# Side-chain replacements in a minibinder for a DUF2283 protein

The target is a DUF2283 domain-containing protein from Nocardioides eburneiflavus.

Target sequence: MVGIPVRLTYDSDANAAYVYLVDSTAPGGVAQTRSSMLELELASIDFDLDAEGKVLGIEILGASRVLADETLQATQRLSVRISYDQDADAAYVTLVDAIRSDEVERTIPVDLVELGGMINLDFGADGRLLGIAILDASKSLPPEVLRGRT

Starting binder sequence: LKKLLDDFEWVQITVKLDEDGNVEKISVLMLKEYGNINSVILDEDELKEFLKEYGITGVDVDELIKKPKGYDSVSVPYEKSN

All structures and binding effects described here are computed estimates, and confirming them would take experiments.

## The binder's strands and the loop at position 33

We begin with G35M, in the binder's third strand, and predicted affinity falls. Glycine's backbone hydrogen-bonds to target S83. Methionine gives that up and lays its side chain against target Y92, T94 and I99, while binder I37 loses contact with Y92 and binder S39 loses part of its hold on target D85 and A88. The added bulk may disturb the neighboring strand contacts more than it helps.

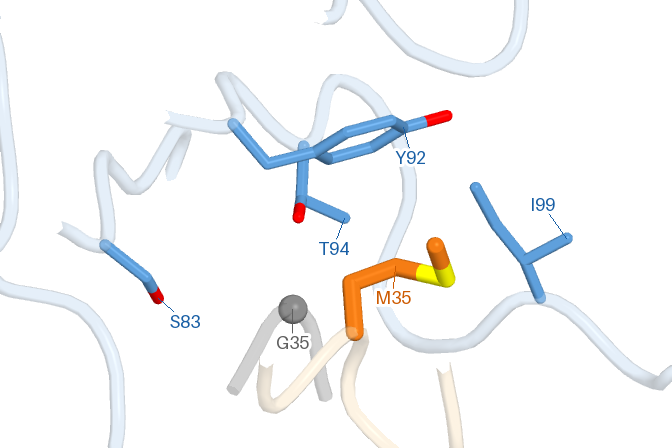
G35M beside target S83, Y92, T94 and I99, with the old side chain in gray, the new one in orange and target residues in blue. Throughout, dashed lines are the polar contacts of just the one model drawn; the discussion ignores those that don't recur across predictions.

With S73W, in the fourth strand, the variant comes out far behind in the prediction. Serine hydrogen-bonds to target N120. With tryptophan the complex can no longer be modelled reliably, so we have no new contacts to read. A plausible inference is that the large ring has too little room.

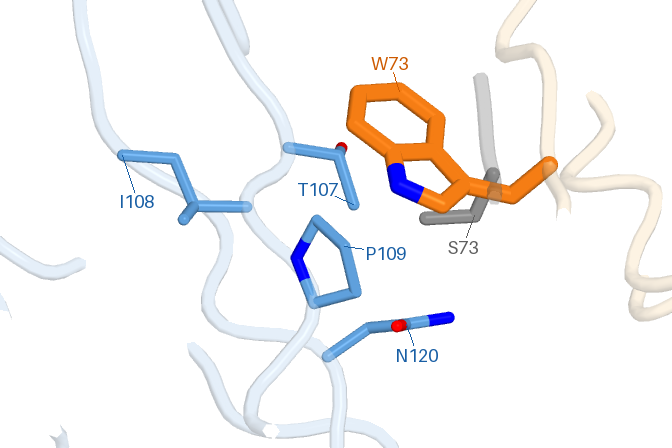
S73W with target T107, I108, P109 and N120.

E9F, in the first strand, leaves predicted affinity about the same. Glutamate rests against target S101, and phenylalanine extends that contact to I99 and R100. Binder L31 also reaches I99, but binder W10 loses touch with target Y92, I99 and D122. The gains and losses may simply cancel, and the parent sequence keeps E9.

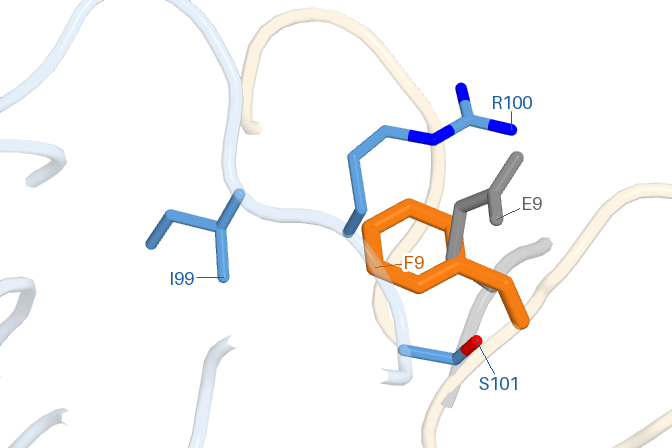
E9F with target I99, R100 and S101.

Now take E33I, in the loop before the third strand: predicted affinity rises. Glutamate touches only target A98. Isoleucine lies against both A98 and R100, and its backbone hydrogen-bonds to the backbone of target I99. Elsewhere, binder E9 gains a hydrogen bond to the backbone of target S101, the backbone of binder Y34 gains one to target R81, and the bond to target S83 passes from binder G35 to I37. A compact, branched hydrophobic side chain seems to seat this loop more closely. E33I joins the parent sequence.

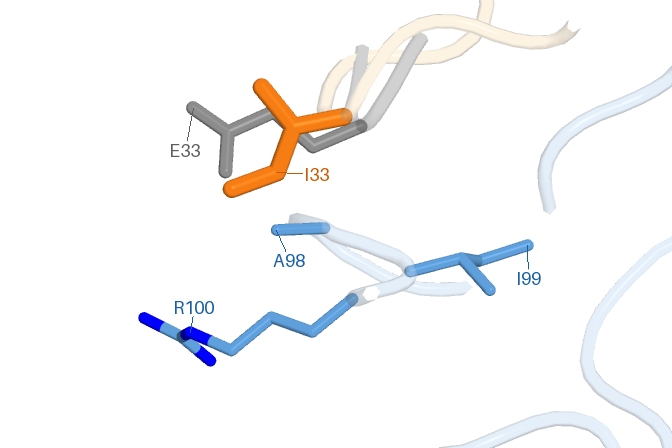
E33I with target A98, I99 and R100.

The third-strand replacement N38K comes out behind in the prediction. Asparagine only grazes target D85, whereas lysine forms a salt bridge with it, and binder I37 adds a contact with target S83. These contacts do not explain the decline, though a salt bridge does not always repay the cost of stripping water from its charges. N38 stays.

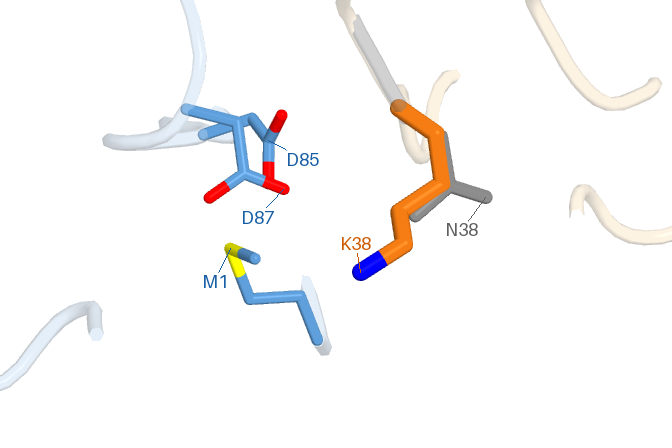
N38K with target M1, D85 and D87.

Back in the first strand, E9V decreases predicted affinity. In the current parent sequence, glutamate both touches target S101 and hydrogen-bonds to its backbone. Valine keeps the touch but has no polar group for the bond, and binder I33 loses contact with target R100. Since phenylalanine was tolerated in the earlier parent sequence, glutamate may not be essential; valine may just be too short to offer anything in exchange.

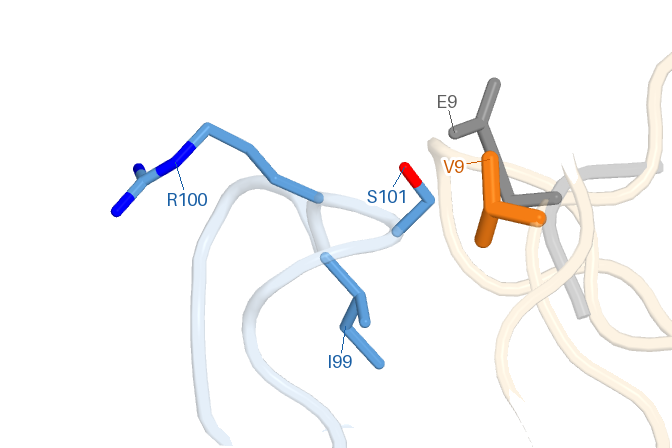
E9V with target I99, R100 and S101.

## Along the fourth strand

Predicted affinity falls with S75D. Serine hydrogen-bonds to target T107. Aspartate sits against T107 and V104 without that bond, and it brings a negative charge close to target D122. Other contacts shift too, including the loss of binder P77's contact with target S101. Repulsion between the acids probably contributes, as may the larger side chain.

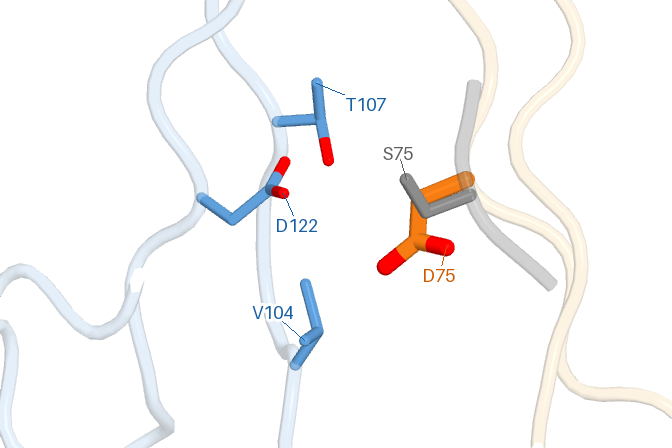
S75D with target V104, T107 and D122.

For S73A, predicted affinity increases. Serine's hydrogen bond to target N120 disappears, and alanine only brushes T107, P109 and N120. The backbone bond from binder I37 to target S83 goes as well, so the contacts alone do not account for the gain. Perhaps the hydroxyl costs more to bury than its bond returns. Taken with the tryptophan variant, this suggests a tight site suited to a small side chain. S73A is carried into the parent sequence alongside E33I.

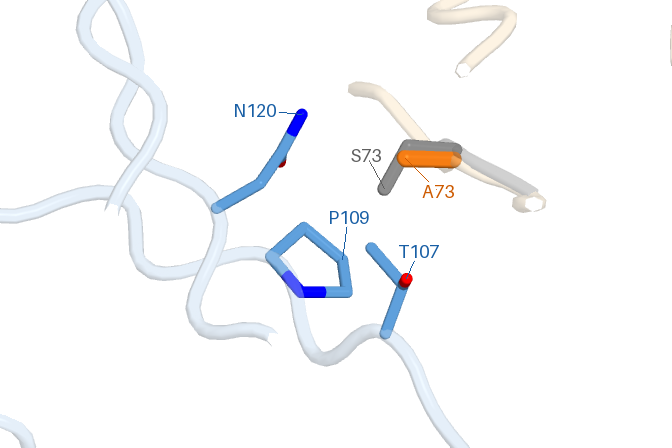
S73A with target T107, P109 and N120.

The Y71K variant comes out behind the new parent sequence in the prediction. Tyrosine spreads across target P109, V110, D111 and M118 and hydrogen-bonds to the backbones of V110, D111 and I119. Lysine exchanges all of this for a salt bridge with D111. A flexible charged chain is apparently a poor substitute for a ring that covers nonpolar surface and carries a hydrogen-bonding hydroxyl.

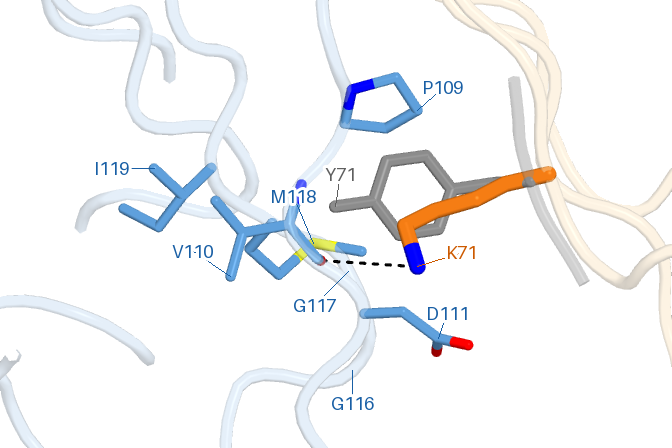
Y71K with target P109, V110, D111, M118 and I119 among the surrounding residues.

## The loop and the residues near target N120 and T107

I33E restores the starting residue in the loop, and predicted affinity decreases. Glutamate keeps the contact with target A98 and now forms a salt bridge with R100, but isoleucine's backbone bond to target I99 is lost. So is the bond from binder E9 to target S101. Both arrived with E33I, which supports the idea that isoleucine helps position this region. The parent sequence keeps I33.

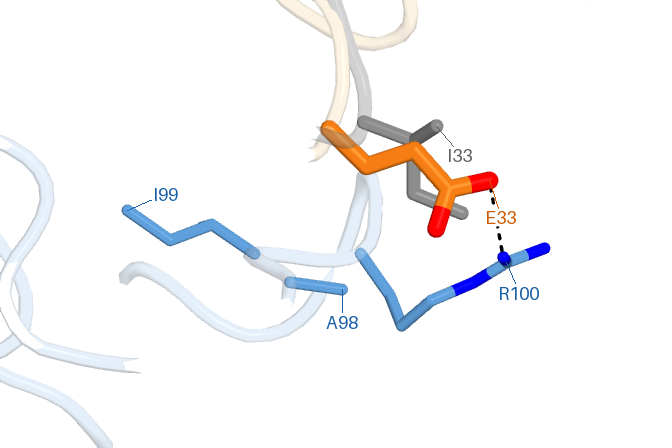
I33E with target A98, I99 and R100.

With T14H, in the first strand, predicted affinity falls sharply. Threonine hydrogen-bonds to target N120 and rests against L135. Histidine still meets L135, touches M118 and bonds to the backbone of target G117, but it lets go of N120. Meanwhile, binder Y71 loses its contact with M118 and its bond to target I119. The ring likely crowds a region that the smaller threonine shares comfortably with Y71.

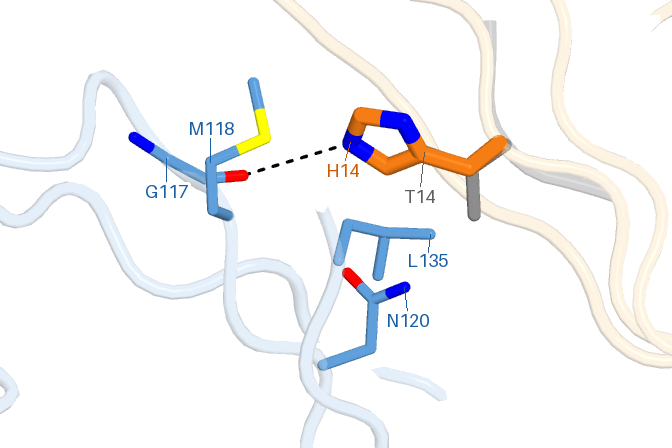
T14H with target G117, M118, N120 and L135.

Tyrosine in the loop, I33Y, puts the variant far behind in the prediction. It retains isoleucine's contacts with target A98 and R100 and the backbone bond to I99, and it also leans on I99. Binder Y34 gains contact with target V2, and binder G35 bonds to target S83 again. Nothing in these contacts explains so large a drop. With glutamate also disfavored, the position may depend on isoleucine's particular size and shape.

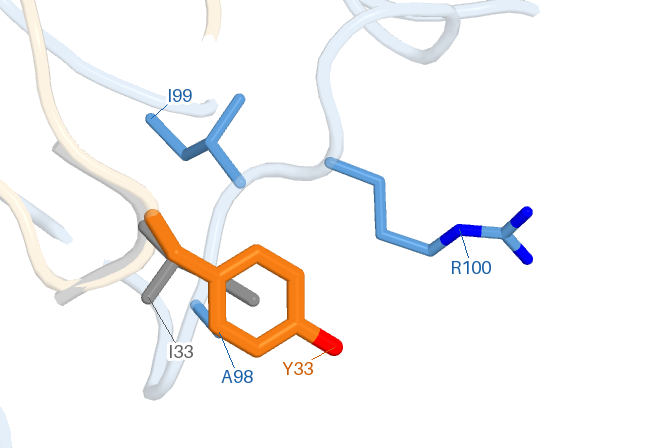
I33Y with target A98, I99 and R100.

S75N brings a large decrease in predicted affinity. Like serine, asparagine hydrogen-bonds to target T107, and it adds a contact with V104. However, binder Q12 loses contact with T107, and the backbone of binder Y34 loses its bond to target R81. Asparagine is neutral, so charge cannot be the whole story at this position. Both it and aspartate are bulkier than serine, which points to limited space.

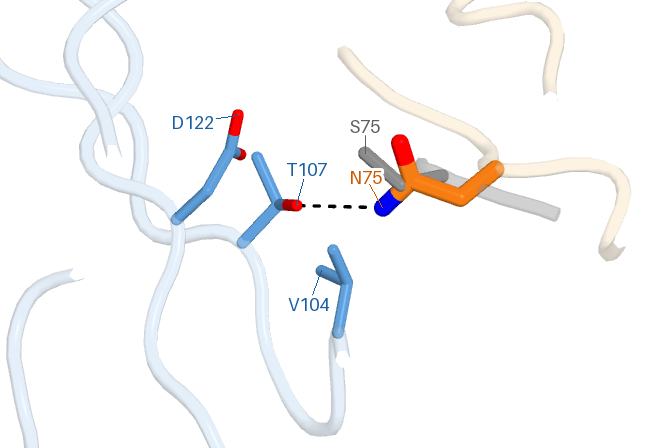
S75N with target V104, T107 and D122.

## The third strand around target A88 and Y92

Predicted affinity holds roughly steady with V40I. Valine makes only glancing contact with target A88, and so does isoleucine, although binder I37 regains its backbone bond to target S83. The extra carbon seems to find little to engage, and V40 remains in the parent sequence.

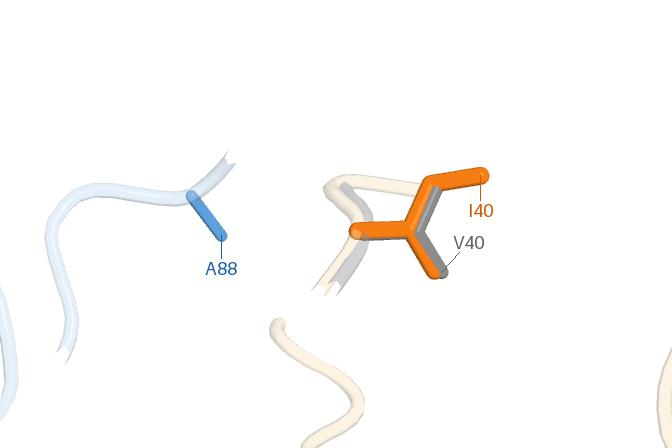
V40I with target A88.

For I37K, predicted affinity falls steeply. Isoleucine nestles against target D85, A90, A91 and Y92, and the lysine variant yields no dependable model of the complex. Despite the nearby aspartate, this patch is largely nonpolar, and placing a charge in it is probably costly.

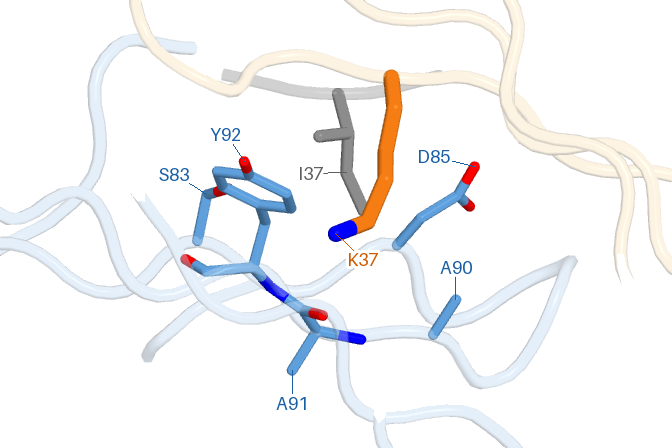
I37K with target S83, D85, A90, A91 and Y92.

The I41F variant comes out behind in the prediction. Isoleucine and phenylalanine both rest against target A88, and the only other change is a regained backbone bond from binder G35 to target S83. The larger ring finds no new partner, but the contacts give no clear reason for the decline. I41 stays.

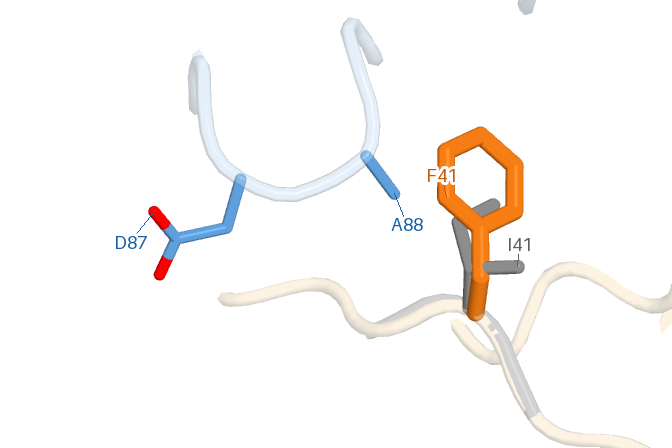
I41F with target D87 and A88.

## The interface as a whole

The best design carries E33I and S73A. It comes out far ahead of the starting binder in the prediction, and its interface is modelled with confidence.

Final binder sequence: LKKLLDDFEWVQITVKLDEDGNVEKISVLMLKIYGNINSVILDEDELKEFLKEYGITGVDVDELIKKPKGYDAVSVPYEKSN

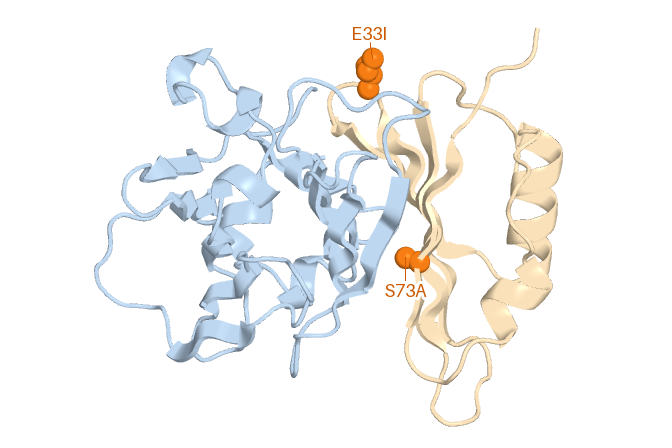
The final complex, with the target in pale blue, the binder in pale orange and the side chains that differ from the start as orange spheres.

So what does this target want from a binder? The predictions favor branched hydrophobic side chains at binder I33, against target A98 and R100, and at I37, against target A90, A91 and Y92. They favor tyrosine at binder position 71, covering target P109 to D111 and M118. Around target N120 and T107, they favor small binder residues: threonine at 14, alanine at 73 and serine at 75. Glycine is preferred to methionine at binder position 35, and isoleucine to phenylalanine at 41, while positions 9 and 40 allow some variation.

Other parts of the modelled interface were never replaced, so their preferences are untested. Binder W10 lies against target Y92, I99 and V104, binder Q12 hydrogen-bonds to target N120 and D122, binder S39 bonds to target D85 and A88, and binder K25 pairs with target D136.

The predictions argue against extra bulk at binder positions 14, 33, 35, 73 and 75, lysine at 37, and an acid beside target D122. They also give no reward for the salt bridges introduced at binder positions 33, 38 and 71. On this surface, they favor a close fit that preserves neighboring contacts over a larger side chain or an added charge pair.